The target is an amidoligase family protein from Ruminococcus, possibly a single domain of it. The binding site spans helices near its N-terminus and further along the chain, together with neighbouring loops and strands. The binder is a 125-residue nanobody.

Target sequence: MSSNFDGIKTRKYGIEIEMTGLTRSQAAKAMANVLDGRVEHEGGSYDKYVVTDAKNRKWAVVYDGSINCYNSNGDRASKSYSVEMNSPVLEYEDIPLLQEVVRALRRAGGVTGPRYCAG

Starting nanobody: EVQLVESGGGLVEAGGSLRLSCVASGLTLGILLAAWFRQVPGQEREFVSHIIWKSGSTYYADSVKGRFTISRDNAKNAMYLQMNELKPDDTAVYYCAALILYEDSYGYIEAEMFWGQGTQVTVSS

Backbone model:
Amino acid sequence: MSSNFDGIKTRKYGIEIEMTGLTRSQAAKAMANVLDGRVEHEGGSYDKYVVTDAKNRKWAVVYDGSINCYNSNGDRASKSYSVEMNSPVLEYEDIPLLQEVVRALRRAGGVTGPRYCAG
Amino acid sequence: EVQLVESGGGLVEAGGSLRLSCVASGLTLGILLAAWFRQVPGQEREFVSHIIWKSGSTYYADSVKGRFTISRDNAKNAMYLQMNELKPDDTAVYYCAALILYEDSYGYIEAEMFWGQGTQVTVSS
Repeated sequence: MSSNFDGIKTRKYGIEIEMTGLTRSQAAKAMANVLDGRVEHEGGSYDKYVVTDAKNRKWAVVYDGSINCYNSNGDRASKSYSVEMNSPVLEYEDIPLLQEVVRALRRAGGVTGPRYCAG
Repeated sequence: EVQLVESGGGLVEAGGSLRLSCVASGLTLGILLAAWFRQVPGQEREFVSHIIWKSGSTYYADSVKGRFTISRDNAKNAMYLQMNELKPDDTAVYYCAALILYEDSYGYIEAEMFWGQGTQVTVSS
């Protein structure tokens, strides 16, 4: 039996999600609550935060200079609200967890698209 | 809304080449992975190739290894299948597919396979 969907279910994947509306620290904490994980601030040029999940996989939150963030006046807002979430290598069975991580980021103020930020 | 639109199919002589394109529109979050499948009428849909969107890692069915190349352009949300050294056995309808993470109109985060309409590739002997 061959199924066009079953073959994909055995594949690994990852995603990078660019957002504004929250800081990298806030994003890391929101993710850690869902992942039952620990936050480490590694710093560096990308101001990197790492959240280690229950399976010892590393989720990262970094500065992304390509994200433009504007306040309600239309002026460029703080770089503190430039957030890129990088997932680890995930399996198809991790999709519900990934959905919960993204939902948590949304609840913490995350928005896709760099037009306006909470300031 | 998320849509996949294919192009590039056609009629080609054996030994020839074609390049298929698939462009995703309406994305809110991102593509997790993308793939090409093909189907001959009366047969089950067959895996051809896939690409892990983030890493760019590629995978191929044995029947096409060395002849077909999958690629993607992240900035354009597009993927391609370069098909070289085509054989009559490659004749099929080719479908692009992608597992896409998106936010629906109610604010729910969903992951779903989306499919293109299919494009016919015919390889004459």

Residues are numbered sequentially along each chain, not by an antibody scheme. All structures and outcomes here come from computer prediction, with nothing measured in the lab. Each step mutates the best design so far, called the reference, and is compared with it.

## Step 1: Position 29

What happens when the binder's Leu29, in CDR1, changes to Phe?

Result: Predicted binding is stronger, and this becomes the reference. Leucine rests against the target's Val102 and Thr112. The larger ring keeps both and also reaches Ile17 and Arg106, probably filling this largely nonpolar patch better. Next door, the binder's Thr28 gains a backbone hydrogen bond to Thr112.

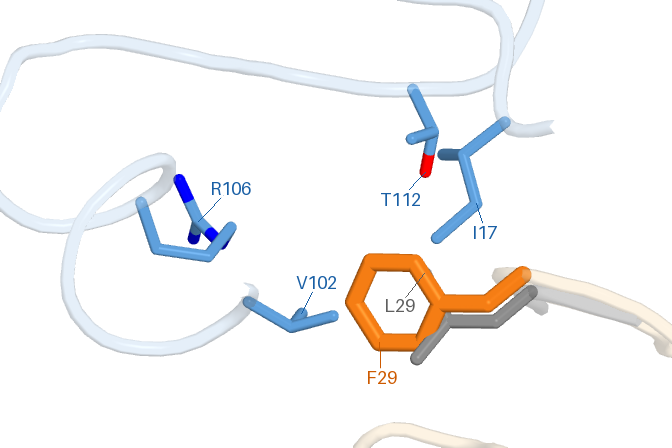
Leu29 to Phe beside Ile17, Val102, Arg106 and Thr112, with the old side chain gray, the new one orange and target residues blue. Dashes in these pictures mark polar contacts in a single prediction; the description keeps to bonds found in a majority of the models.

## Step 2: Position 99

How does Leu99 to Ile, in CDR3, fare?

Result: Predicted affinity decreases, so Leu99 stays. Both isomers touch the target's Tyr92. Elsewhere, the binder's Leu33 gains contact with the target's Arg11 while its Tyr59 loses it. Isoleucine branches nearer the backbone and may fit less comfortably, though the contacts give no clear cause.

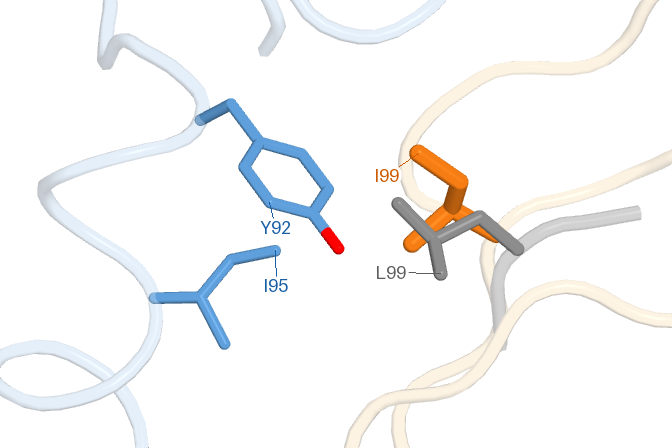
Leu99 to Ile, with the target's Tyr92 and Ile95.

## Step 3: Position 110

What does Glu110 to Thr do in CDR3?

Result: The modelled interaction gets weaker, and the mutation is dropped. Either side chain only grazes the target's Gln99, so the contacts do not explain the loss.

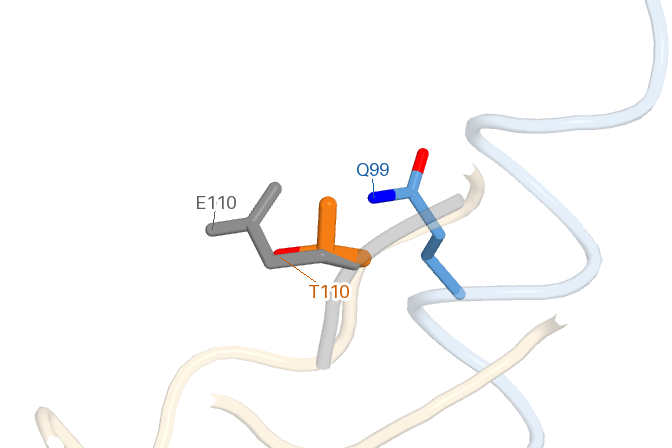
Glu110 to Thr, with the target's Gln99.

## Step 4: Positions 32 and 101

What about Leu32 to Gly in CDR1, together with Leu101 to Trp in CDR3?

Result: The predicted loss is large, and neither is kept. Both leucines sit against the target's Ile15 and Leu98, and Leu32 also meets Tyr13. The variant has no reliable binding pose. Glycine may leave a hole, or tryptophan may crowd the patch, but the two effects cannot be separated.

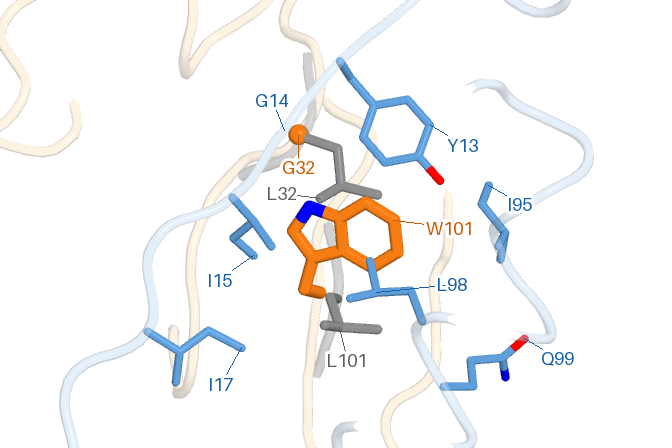
Leu32 to Gly and Leu101 to Trp laid onto the earlier pose, with target residues including Tyr13, Ile15 and Leu98.

## Step 5: Position 52

How does the interface respond to Ile52 to Trp in CDR2?

Result: Predicted binding is much weaker, so Ile52 remains. Isoleucine lies along the target's Arg11, Lys12 and Tyr13. With tryptophan the complex cannot be placed confidently, which suggests too little room beside this loop for a double ring.

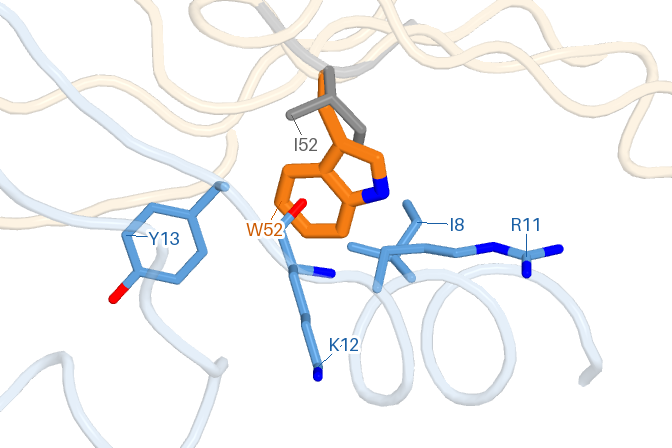
Ile52 to Trp laid onto the earlier pose, with the target's Ile8, Arg11, Lys12 and Tyr13.

## Step 6: Position 101

What follows from Leu101 to Lys in CDR3?

Result: Predicted affinity falls sharply, and the reference stands. The binder adopts a different pose, in which lysine touches the target's Thr112 and hydrogen bonds to the backbone of Glu18. Leucine's contacts with the target's Ile15 and Leu98 are gone, plausibly because burying a charge against these hydrophobic residues is costly.

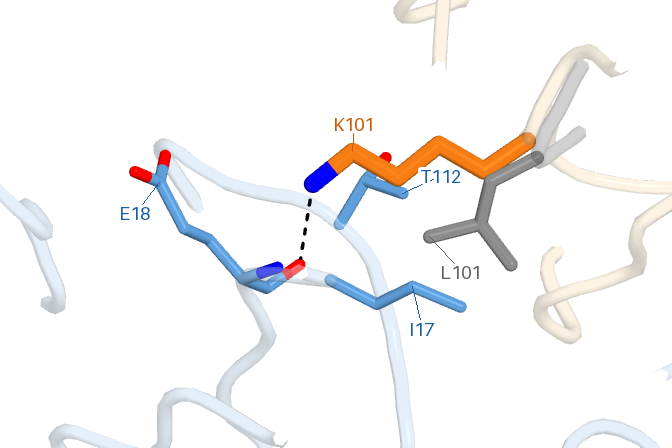
Leu101 to Lys, with the old binder laid onto the new pose near the target's Ile17, Glu18 and Thr112.

## Step 7: Position 33

What is the effect of Leu33 to Ser in CDR1?

Result: It brings a predicted loss and is set aside. Leucine touches the target's Ile8, whereas small, polar serine only brushes Lys12 and Tyr13. The binder's Leu32 and Lys54 gain backbone hydrogen bonds with the target's Gly14, but hydrogen bonds from His50 to the target's Arg11 and from Lys54 to its Ser87 disappear, as does Tyr59's contact with Arg11. Nonpolar bulk here may help seat CDR2.

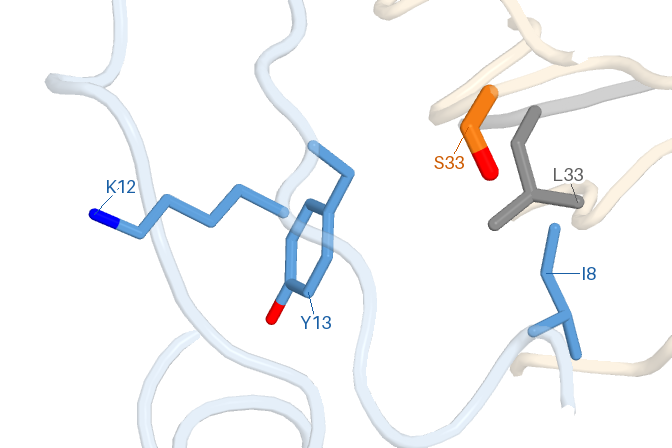
Leu33 to Ser, with the target's Ile8, Lys12 and Tyr13.

## Step 8: Position 113

Where does Met113 to Glu, in CDR3, lead?

Result: Predicted affinity increases, making this the new reference. Glutamate preserves methionine's contact with the target's Phe5 and adds a salt bridge to Lys9, which apparently outweighs the like charge of nearby Asp6. Packing also spreads: the binder's Ala97 and Leu99 now meet Phe5, and its Phe47 meets the target's Ile8.

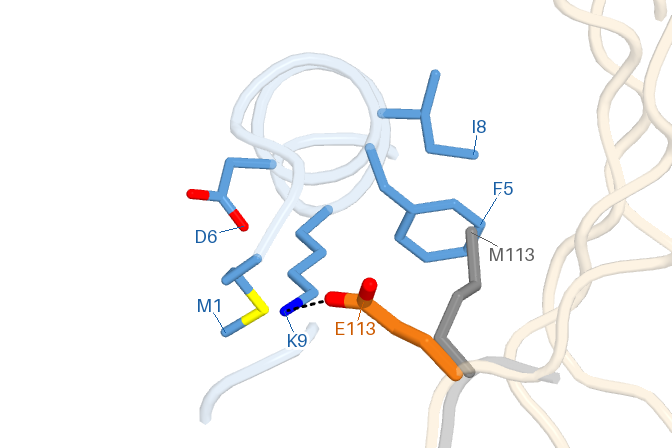
Met113 to Glu, with target residues including Phe5, Asp6 and Lys9.

## Step 9: Position 109

What comes of Ile109 to Leu in CDR3?

Result: The modelled interaction gets far weaker, so Ile109 is retained. Isoleucine nestles against Gln99, Val102 and Arg103 on a target helix, with a backbone hydrogen bond to Gln99. Leucine gives no dependable pose. The two are the same size, so shape is the likely difference.

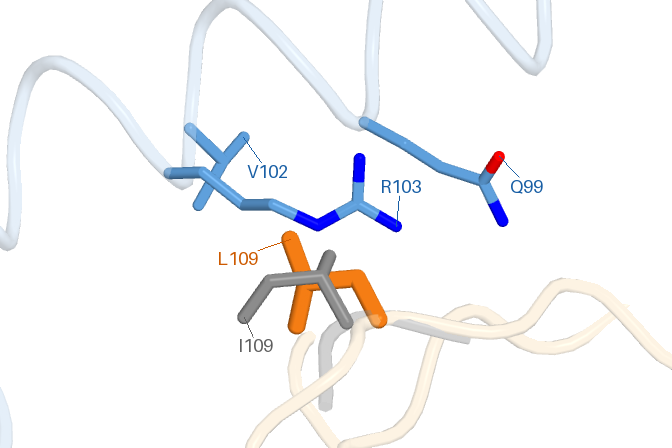
Ile109 to Leu, with the target's Gln99, Val102 and Arg103.

## Step 10: Positions 31 and 59

How do Ile31 to Arg in CDR1 and Tyr59 to Trp in CDR2 fare together?

Result: They produce a large predicted loss, and both are discarded. Position 31 hardly meets the target's Gly14 either way. Tyrosine rests on the target's Arg11, while tryptophan finds no consistent partner. The binder's Thr28 also loses its hydrogen bond, and its framework Phe37 and Phe47 lose the target's Phe5 and Ile8, respectively. Either mutation could be responsible.

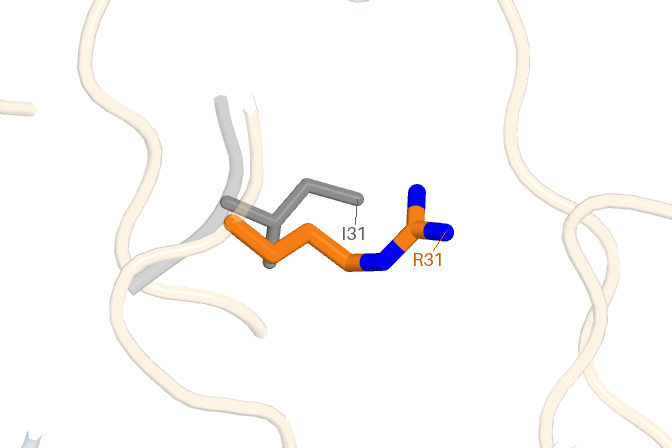
Ile31 to Arg, with no target residue close enough to be drawn.

## Step 11: Positions 29 and 52

What if Phe29 to Ser in CDR1 is paired with Ile52 to Thr in CDR2?

Result: Predicted binding is far weaker, leaving the reference unchanged. Serine only skims the patch that phenylalanine covers, including the target's Ile17 and Val102. Threonine holds the target's Tyr13 but loses Lys12. The binder's Glu103 gains packing against the target's Arg106, seemingly too little to offset two smaller, more polar side chains. Their individual shares are unknown.

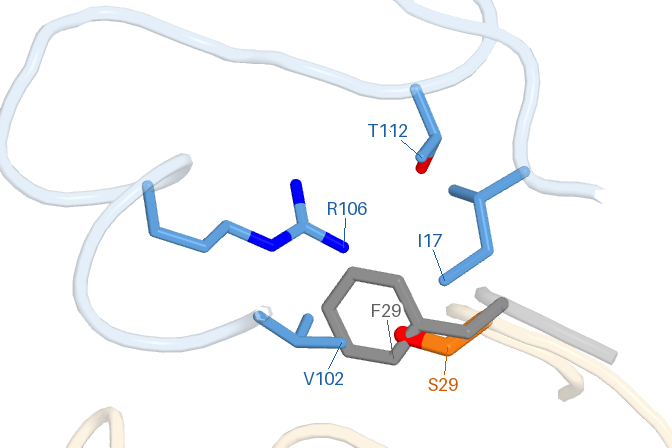
Phe29 to Ser, with the target's Ile17, Val102, Arg106 and Thr112.

## Step 12: Position 99

What does Leu99 to Thr change in CDR3?

Result: Predicted affinity drops steeply, and Leu99 stays. Threonine hydrogen bonds to the target's Tyr92 but gives up Phe5. The binder's Leu33 trades the target's Ile8 for Tyr92, and its Ala111 loses Ile95, although Ile109 gains a backbone hydrogen bond to the target's Arg103. Like isoleucine, threonine branches close to the backbone, so leucine's shape may matter alongside its hydrophobicity.

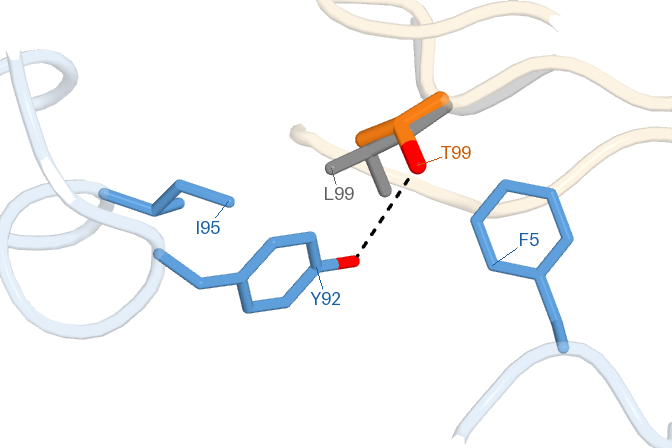
Leu99 to Thr, with the target's Phe5, Tyr92 and Ile95.

## Step 13: Positions 33 and 111

What do Leu33 to Ile in CDR1 and Ala111 to Val in CDR3 do together?

Result: The pair gives a predicted gain and enters the reference. Position 33 still touches the target's Ile8 and Tyr13, and position 111 still touches Ile95. The binder's Ile52 gains contact with the target's Arg11, and its Ile109 gains a backbone hydrogen bond to Arg103. A snugger nonpolar fit is plausible, but neither mutation can be credited alone.

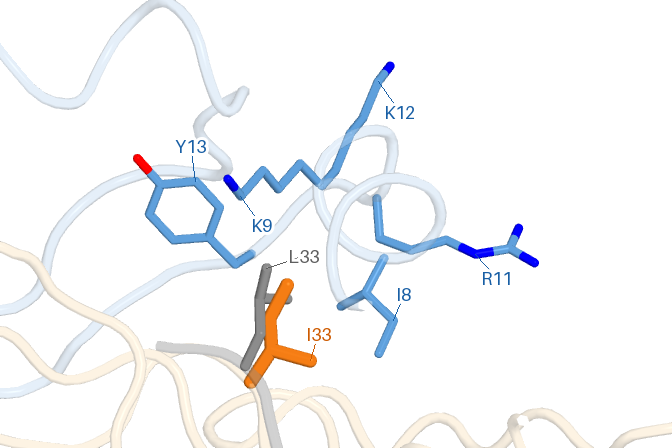
Leu33 to Ile, with target residues including Ile8, Arg11 and Tyr13.

## Step 14: Positions 33 and 113

How about Ile33 to Leu in CDR1, combined with Glu113 to Leu in CDR3?

Result: The modelled interaction gets weaker, so neither is adopted. Leu33 keeps the target's Ile8 but loses Tyr13. Leu113 still touches the target's Phe5 and avoids the like charge near Asp6, but forfeits the Lys9 salt bridge and a hydrogen bond to Ser3. The binder's Ala97 and Leu99 also leave Phe5. This fits a useful role for glutamate, though position 33 may contribute.

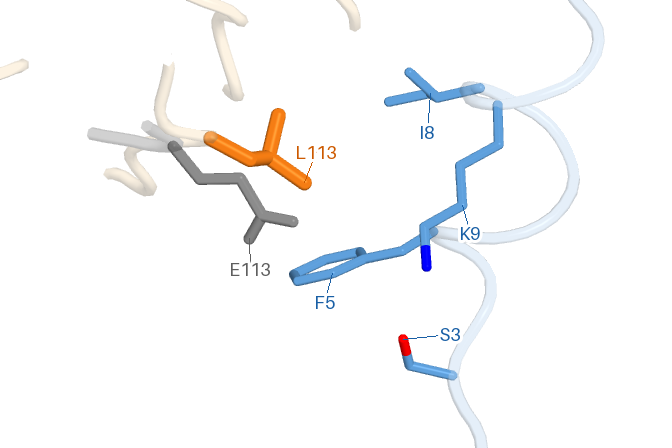
Glu113 to Leu, with the target's Ser3, Phe5, Ile8 and Lys9.

## Step 15: Position 97

What happens with Ala97 to Pro at the base of CDR3?

Result: Predicted binding is about the same, and the reference keeps Ala97. Both small, nonpolar residues touch the target's Phe5, and proline's rigid ring seems to be accommodated without benefit.

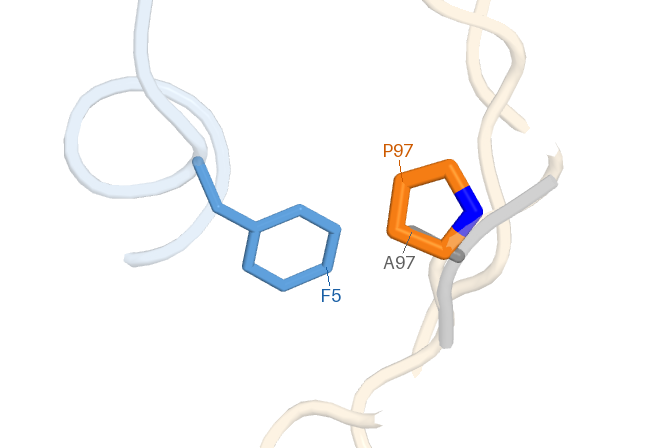
Ala97 to Pro, with the target's Phe5.

## Step 16: Position 54

What is the effect of Lys54 to Leu in CDR2?

Result: Predicted affinity hardly moves, so Lys54 stays. Leucine lies against the target's Gly14, Ile15 and Glu16 as lysine does, but lacks the hydrogen bond to the Ser87 backbone. That bond and the positive charge appear dispensable if the packing is preserved.

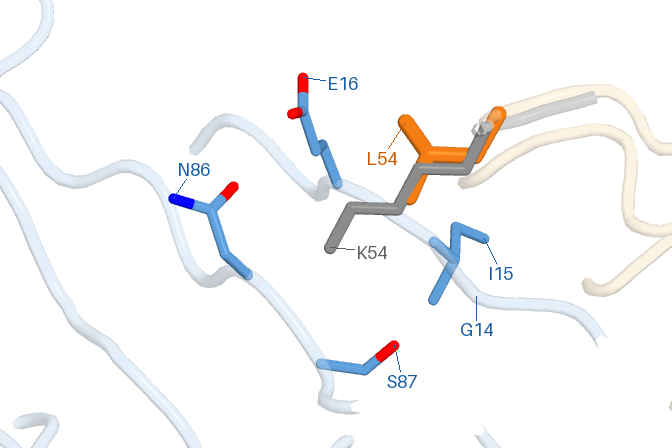
Lys54 to Leu, with target residues including Gly14, Ile15, Glu16 and Ser87.

## Step 17: Position 109

How does Ile109 to Val, in CDR3, compare?

Result: The modelled interaction is essentially unchanged, and Ile109 is kept. Valine retains the packing against the target's Gln99, Val102 and Arg103, plus both backbone hydrogen bonds. The binder's Phe29 also picks up the target's Met19. Isoleucine's extra carbon seems to matter little.

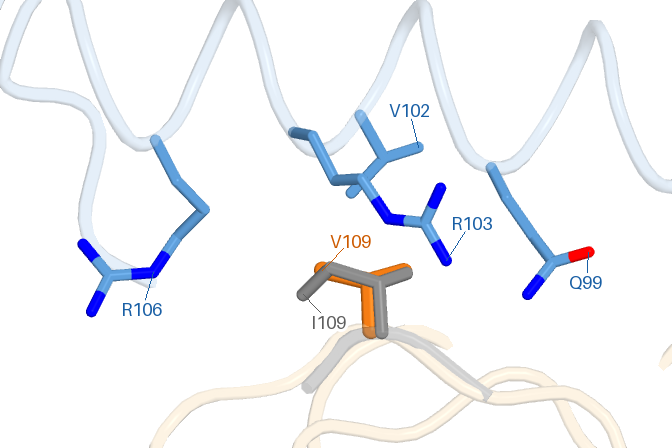
Ile109 to Val, with the target's Gln99, Val102, Arg103 and Arg106.

## Step 18: Position 109

What does Ile109 to Leu do in the current reference?

Result: The predicted loss is large, and the mutation is rejected. This time there is a pose to inspect: leucine loses the packing against the target's Gln99 and the backbone hydrogen bond to Arg103. Isoleucine and valine both branch at the first side-chain carbon, which may hold CDR3 in the shape this helix requires.

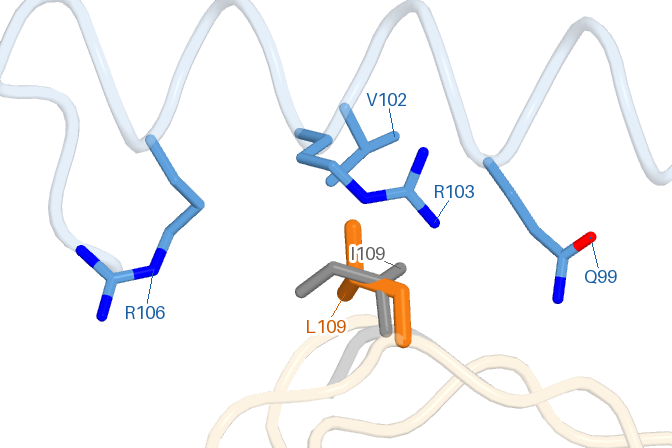
Ile109 to Leu, with the target's Gln99, Val102, Arg103 and Arg106.

## What this target wants

The best design comes from step 13 and carries Leu29 to Phe, Leu33 to Ile, Ala111 to Val and Met113 to Glu. Its predicted binding is much stronger than the starting nanobody's, and its interface is confidently modelled.

Final nanobody: EVQLVESGGGLVEAGGSLRLSCVASGLTFGILIAAWFRQVPGQEREFVSHIIWKSGSTYYADSVKGRFTISRDNAKNAMYLQMNELKPDDTAVYYCAALILYEDSYGYIEVEEFWGQGTQVTVSS

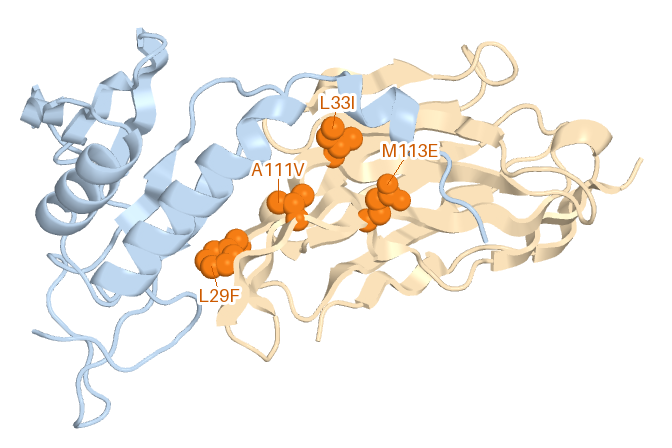
The final complex, with the target pale blue, the binder pale orange and side chains that differ from the start as orange spheres.

The predictions favor well-fitted hydrophobic side chains across the interface. On the binder, that means phenylalanine at 29 against the target's Ile17 and Val102, leucines at 32 and 101 around Ile15, and leucine at 99 against Phe5 and Tyr92. They also favor binder isoleucine at 52 beside the target's Tyr13, isoleucine or valine at 109 against the helix bearing Val102, and Ile33 with Val111 as a pair.

Charge is favored where it has a partner, notably the binder's Glu113 beside the target's Lys9. The binder's Glu103 likewise pairs with the target's Arg106, and His50 hydrogen bonds to Arg11, though neither is varied here. Binder positions 54 and 97 tolerate the alternatives tried.

The predictions argue against tryptophan at 52, lysine at 101, serine at 33 and threonine at 99 or 110. They also warn against treating leucine and isoleucine as interchangeable: binder position 99 prefers leucine, while position 109 strongly prefers isoleucine.